Student: How does a binder grip a helical surface where greasy side chains, tryptophans among them, lie between charged lysines and an arginine? That is the problem posed by this site on DNA polymerase III subunit psi from Photobacterium.

The target sequence is: MKQRDLQLMKAIGLTYWQIRKPGFFPEQEQPMIDLPDTCQLLFVCDEELDEHDRWLFGRILGSMKLTPEQALCIPAAAVEQVREHHLKWCWVAGCEAAHPAGCQLLTSPSLKSMHTNPGAKKALWQQICSYDA

The starting minibinder, 82 residues long, is: SNSRREKIITFRRAVRAAASFDFSPEEVLDIVEELAERHGFVVEIVEDVSGMSADEVIERILDYLYENEDEDGTVVIIIDRD

Predicted complex (target, then binder):
């Protein structure tokens, strides 16, 4: 049986997405998560990203001089499980979550809503520019 | 002077970063006007941009800023919205 099929059968009501494939959460336990040393941005969202959302996400990472391999997507509920990390950024999109200590917070609506919301894109752009000042 | 040059550099960086956000050409023009007002630049948009992508509009704006870096008080960006 494929590992993916097992996860789908166990992950009732959970949807998550990763740009890279480090780690996943066992259903019956709440283990702490150590992020890869290469992960510099944690993207926190509860929605699945379609191809258009991932395209916008990748472009915005580029403005922060990051590649998709330097980012990880997790659901809001999983943020409290993060233990060891080397993050510079935590981007909370369309949900509420505490962010890990030692990184800079970015907030926005969901990527899906941002495609048709120039004000939300502008607000995120302003946050990123303020940290470059 | 140094202060004006620093404002131009900051302005250019913000405009270049905006290129990553998939703004429409109209949205780019609005952003440029707002940034110019915030940084104390005068921006006049007179160039025809019909048929240009947002990326092309941004690169044209950055070219004007580079070419006019030494001029006092006014950065003229020639963009015709219609």
């Amino acid at each position: 049986m494929k590992q993916r099929d097992l996860q789908l059968m166990k992950a009732i009501g959970l949807t998550y997405w990763q740009i890279r494939k480090p780690g996943f959460f066992p259903e019956q336990e709440q283990p702490m998560i150590d992020l890869p040393d290469t992960c510099q941005l944690l993207f926190v969202c509860d929605e699945e990203l379609d191809e258009h959302d991932r395209w916008l996400f990748g472009r915005i990472l580029g403005s922060m001089k990051l590649t998709p391999e330097q980012a990880l997507c997790i659901p809001a509920a999983a943020v409290e499980q993060v233990r060891e990390h080397h993050l510079k950024w935590c981007w909370v999109a369309g949900c509420e979550a505490a962010h890990p200590a030692g990184c800079q917070l970015l907030t926005s609506p969901s990527l899906k809503s941002m495609h048709t919301n120039p004000g939300a894109k502008k607000a995120l752009w302003q946050q990123i520019c303020s940290y470059d000042a | 002077s140094n202060s004006r040059r620093e404002k131009i550099i900051t302005f250019r960086r913000a405009v270049r970063a905006a290129a990553s956000f998939d703004f429409s050409p109209e949205e780019v023009l609005d952003i440029v006007e707002e940034l110019a007002e915030r940084h104390g630049f005068v921006v006049e948009i007179v160039e025809d941009v019909s048929g240009m992508s947002a990326d092309e509009v941004i690169e044209r704006i950055l070219d004007y800023l580079y070419e006019n870096e030494d001029e006092d008080g006014t950065v003229v960006i020639i963009i015709d919205r219609d």

Tutor: It has to cover the nonpolar patches while giving nearby charges suitable partners. Here the binder meets the site with its first two helices, the loop between them and a little of helix 3. Every structure and binding outcome we discuss is computed, not measured.

Student: Rank I31V against the starting design, our current lead. Which binds more strongly?

Tutor: The lead, by prediction. Ile31 in binder helix 2 rests against the target's Trp125, and with valine the binder has no reliable placement. Losing a carbon probably leaves the side chain short of the ring.

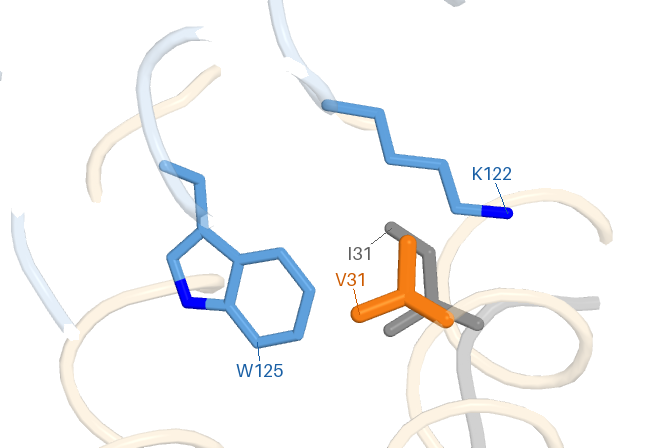
I31V near target Lys122 and Trp125, with the old side chain gray, the new one orange and target residues blue. Throughout, dashed lines are the polar contacts of just the one model drawn; the text follows the consensus of the predictions, so the two can differ.

Student: Does D22A strengthen binding?

Tutor: No, predicted binding gets much weaker. The binder's loop residue Asp22 lies against target Trp55, and its backbone hydrogen-bonds to Lys121. The alanine version cannot be docked with confidence. Alanine keeps the backbone, so the side chain's packing or charge seems to matter.

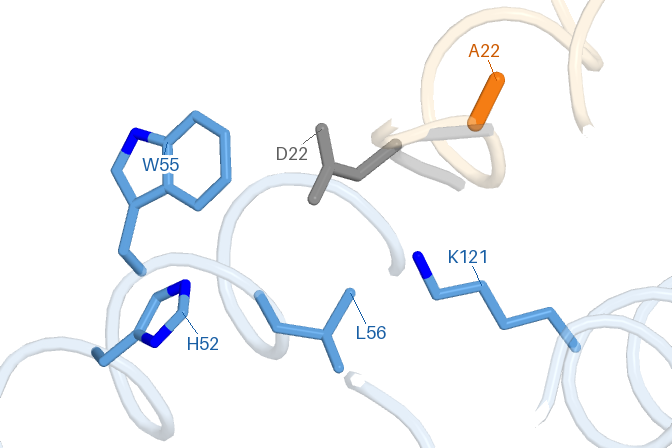
D22A with target His52, Trp55, Leu56 and Lys121.

Student: Is R38P likely to make the binder stickier?

Tutor: No, likely less sticky. Arg38 in binder helix 2 only grazes target Gln126, and proline makes no lasting contact. So little is lost that I suspect proline's disruption of the helix.

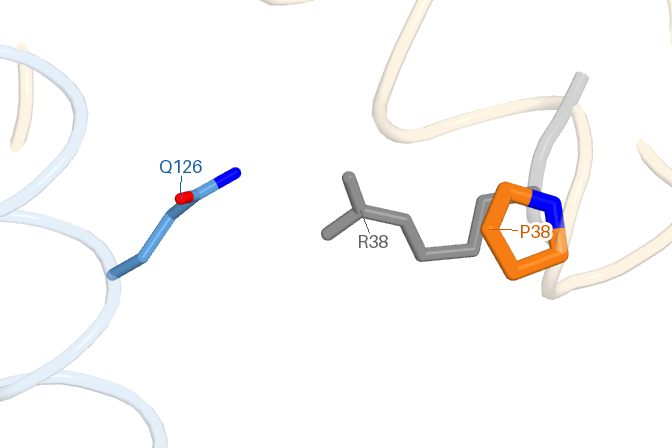
R38P beside target Gln126.

Student: Were the binder to carry F21L, how would it fare?

Tutor: Likely far worse than the lead. The loop's Phe21 nestles among target Ile60, Lys121, Leu124 and Trp125, with a backbone hydrogen bond to Lys121. Leucine yields no dependable binding mode. It is still hydrophobic, but presumably cannot fill the space as the flat ring does.

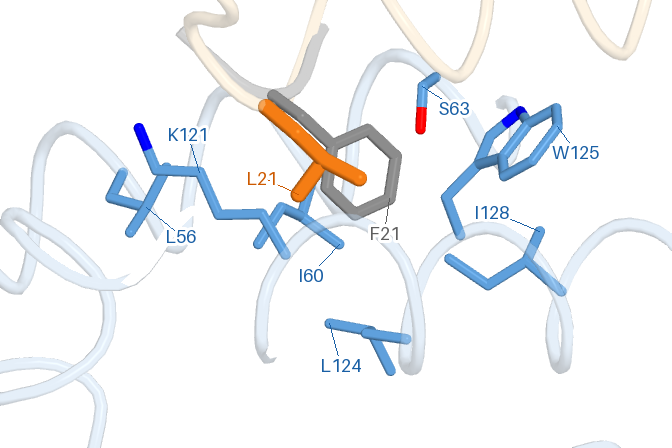
F21L among target Ile60, Lys121, Leu124 and Trp125.

Student: Which ranks higher, E27K+D55E or the lead?

Tutor: The lead is predicted to bind far more strongly. Binder Glu27 in helix 2 touches target Pro118, while binder Asp55 in helix 3 forms a salt bridge with Arg59. The candidate's position is unresolved. A positive charge near the target's lysines could hurt, as could a longer acid at the bridge, and this pair cannot separate them.

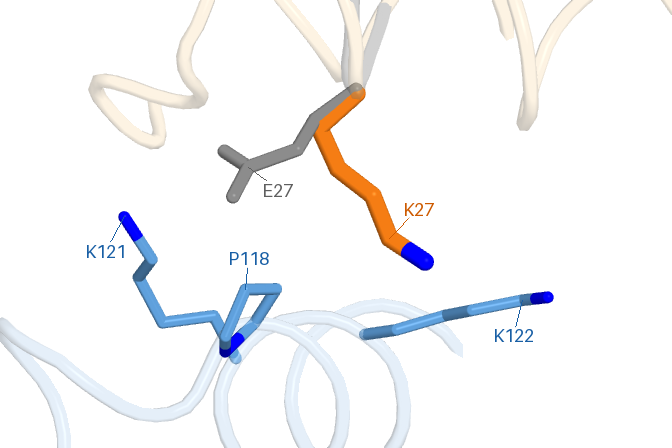
E27K near target Pro118, Lys121 and Lys122, with the candidate laid onto the earlier design's pose.

Student: Does F21R improve binding?

Tutor: No, it is modelled as much weaker. The phenyl ring's packing gives way to an uncertain complex. Arginine would bring charge into a largely nonpolar pocket beside target Lys121. Together with the leucine result, this suggests that both shape and hydrophobicity count.

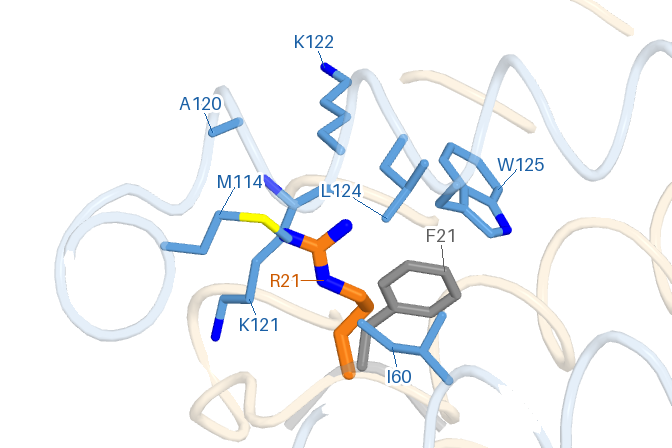
F21R near target Ile60, Lys121, Leu124 and Trp125, with the candidate overlaid on the earlier design's pose.

Student: Would F21L+I31E make it stickier?

Tutor: No, likely far less sticky. Both native side chains touch target Trp125, and without them no convincing arrangement emerges. Glutamate seems a poor cover for an indole ring, but F21L is already very damaging alone, so its share is unknown.

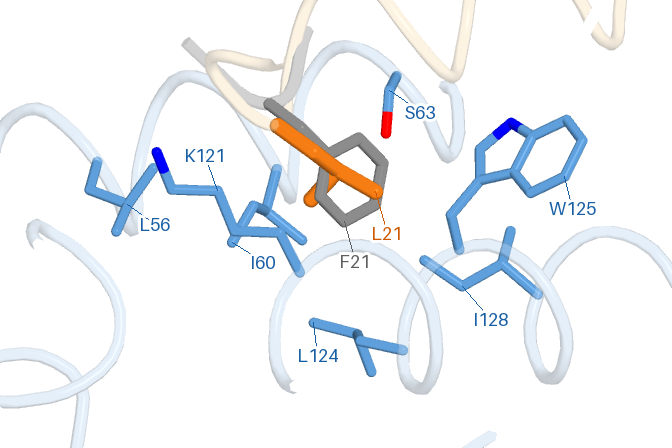
F21L with target Ile60, Leu124, Trp125 and Ile128.

Student: How would a binder with A19D+L35I fare?

Tutor: Likely far worse, and its docking is uncertain. In the lead, Ala19 in helix 1 hydrogen-bonds through its backbone to target Arg59, and Leu35 in helix 2 leans on Trp125. An acid near arginine sounds attractive, but it may disturb that backbone contact, or isoleucine's branching may spoil the packing.

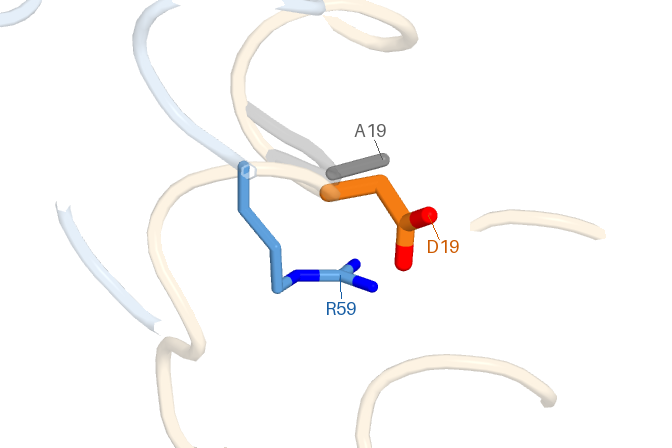
A19D beside target Arg59.

Student: Rank A18L against the lead.

Tutor: The candidate appears far stronger in the prediction and becomes the current lead. Ala18 in binder helix 1 already touches target Trp125, and leucine keeps that contact with more nonpolar surface. Binder Phe21 now also reaches Ile128, and Ile31 reaches Lys122, suggesting that the whole interface seats more snugly.

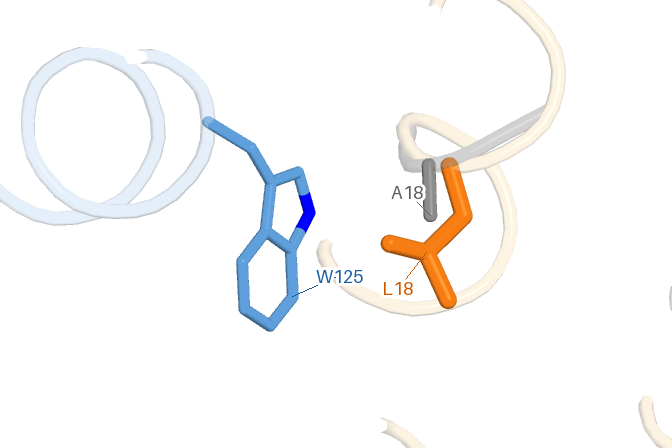
A18L against target Trp125.

Student: Does S20Y+D22E strengthen binding?

Tutor: No, predicted binding stays about the same, so neither mutation is kept. Ser20 in binder helix 1 touches target Ser63 and hydrogen-bonds to Arg59's backbone. Tyrosine trades that bond for packing along Arg59, Gly62 and Ser63. Glu22 retains the Trp55 and Lys121 contacts and adds hydrogen bonds to target His52 and His115. Gains and losses may cancel, or both changes may be neutral.

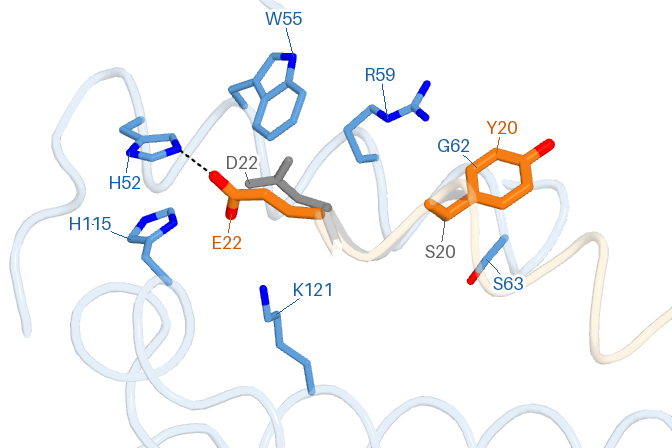
S20Y+D22E with target His52, Trp55, Arg59, Ser63 and His115.

Student: Is A14L likely to make it stickier?

Tutor: No, likely less sticky. In the lead, Ala14 in helix 1 sits against target Trp125 and hydrogen-bonds to it through the backbone. Leucine keeps the bond but packs against Cys129 instead. A small side chain may let the helix approach the ring more comfortably.

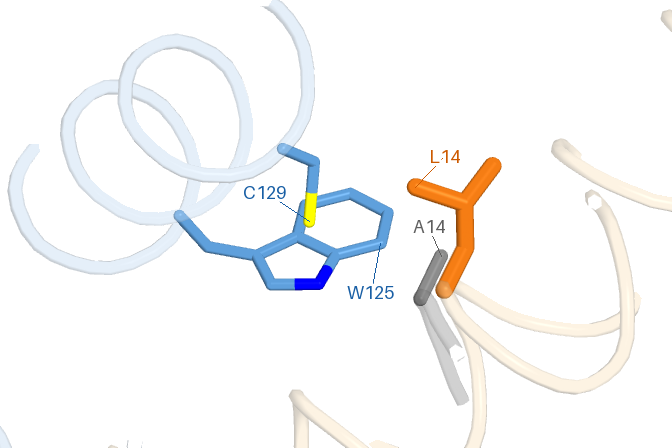
A14L near target Trp125 and Cys129.

Student: And were it to carry A14L+L18D?

Tutor: Likely far worse than the lead. Both binder positions normally meet target Trp125, and this candidate finds no clear seat. The drop exceeds that for A14L alone, plausibly because aspartate replaces a greasy contact with a charge that is costly to bury.

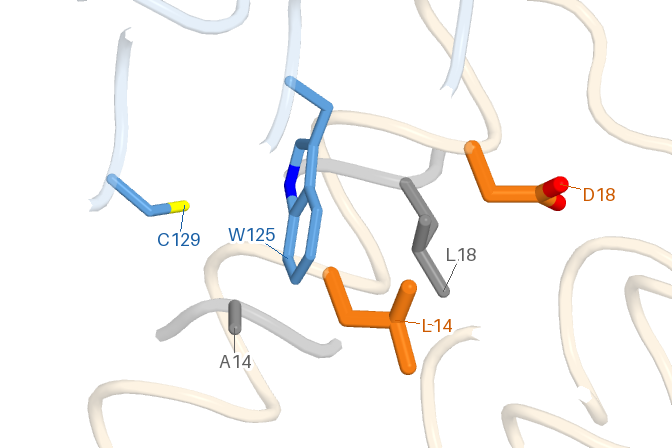
A14L+L18D near target Trp125 and Cys129.

Student: Which binds more strongly, L18R+D22A or the lead?

Tutor: The lead, by a wide predicted margin. The candidate gives up the leucine against target Trp125 and the aspartate against Trp55, and how it would bind is unclear. D22A was already very harmful in the starting design, so we cannot single out the arginine.

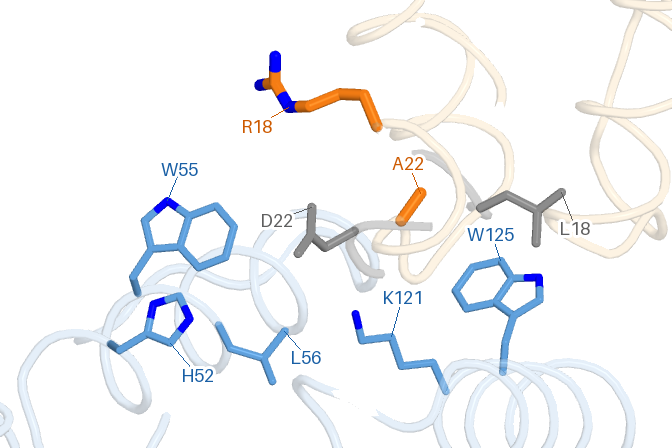
L18R+D22A with target Trp55, Lys121 and Trp125.

Student: Does L18I strengthen binding?

Tutor: No, computed binding gets much weaker. Isoleucine still touches target Trp125, as leucine does, so the contacts don't explain it. Branching next to the backbone may fit the ring less well or destabilize binder helix 1.

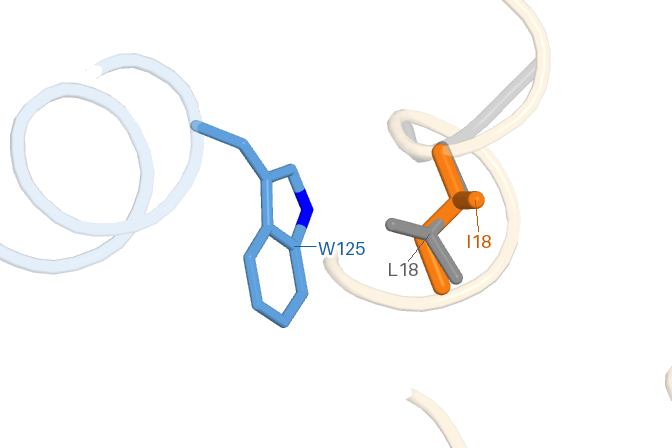
L18I against target Trp125.

Student: Is L18F likely to be stickier?

Tutor: No, likely much less sticky. Leucine's fit against target Trp125 is replaced by a complex with no trustworthy geometry. Aromatic rings often pair well, but this one may be too bulky or rigid for the gap.

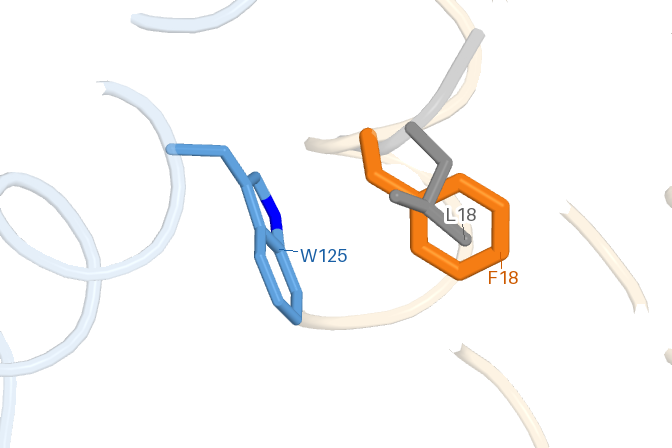
L18F beside target Trp125.

Student: How would A14I+A19E fare?

Tutor: Likely far worse than the lead. Binder Ile14 keeps alanine's contacts with target Trp125 and adds Cys129, and Glu19 keeps the backbone bond to Arg59 without gaining a salt bridge. Binder Ser20, though, loses its packing on Ser63. The larger residues may nudge helix 1 out of place, but the contacts hardly account for so large a drop.

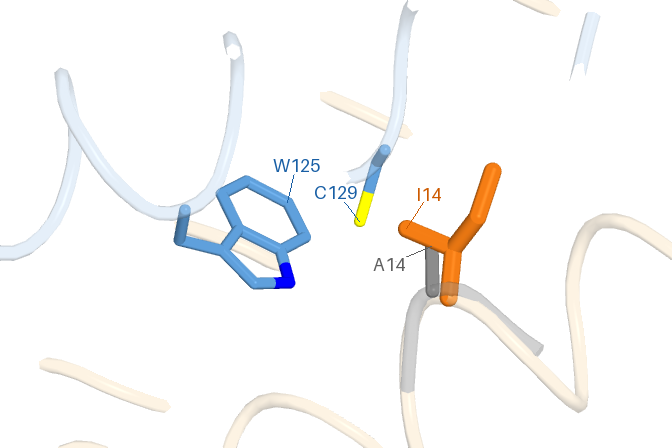
A14I near target Trp125 and Cys129.

Student: Rank A17K+H39Y against the lead.

Tutor: The candidate is predicted to be stronger and becomes the current lead. Ala17 in binder helix 1 only skims target Ser63, Trp125 and Cys129. Lysine lies along Ser63, Ile128 and Asp132 and forms a salt bridge with Asp132, while binder Ser20 gains a hydrogen bond to Ser63's backbone. Position 39 in helix 2 makes no persistent target contact as histidine or tyrosine. Lysine offers the more visible explanation, but neither mutation appears alone, so the credit stays with the pair.

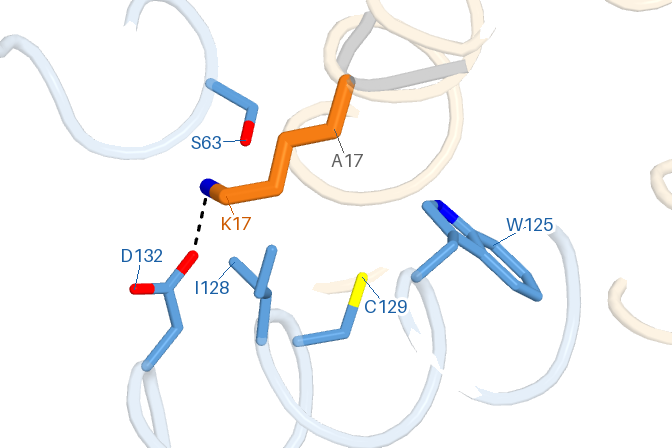
A17K with target Ser63, Ile128 and Asp132.

Student: Which design is best overall?

Tutor: The one carrying A17K+A18L+H39Y. It is predicted to bind far better than the start, with a confidently modelled interface.

Its sequence is: SNSRREKIITFRRAVRKLASFDFSPEEVLDIVEELAERYGFVVEIVEDVSGMSADEVIERILDYLYENEDEDGTVVIIIDRD

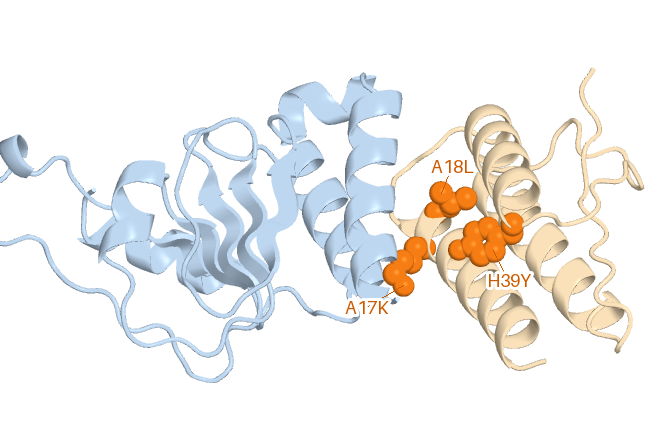
The final complex, with the target pale blue, the binder pale orange and side chains that differ from the start as orange spheres.

Student: So what does this target want from a binder?

Tutor: The predictions favor a closely fitted nonpolar cover around target Trp125. On the binder, that means a small alanine at 14, leucine at 18 and isoleucine at 31, with Leu35 alongside and phenylalanine at 21 filling the pocket by target Ile60, Leu124 and Ile128.

Around that core, they favor an acid at binder position 22 against target Trp55: aspartate, or glutamate at least in company with Tyr20. The best design also pairs binder Lys17 with target Asp132 and Glu34 with Lys122, and holds Arg59 through hydrogen bonds from Ala19 and Ser20, though these contacts are not tested in isolation.

The predictions argue against charge in the greasy core, extra bulk at 14, alanine at 22 and proline at 38. Even conservative hydrophobic swaps at 18, 21 and 31 fare worse, so match the shape of the side chain as well as its chemistry.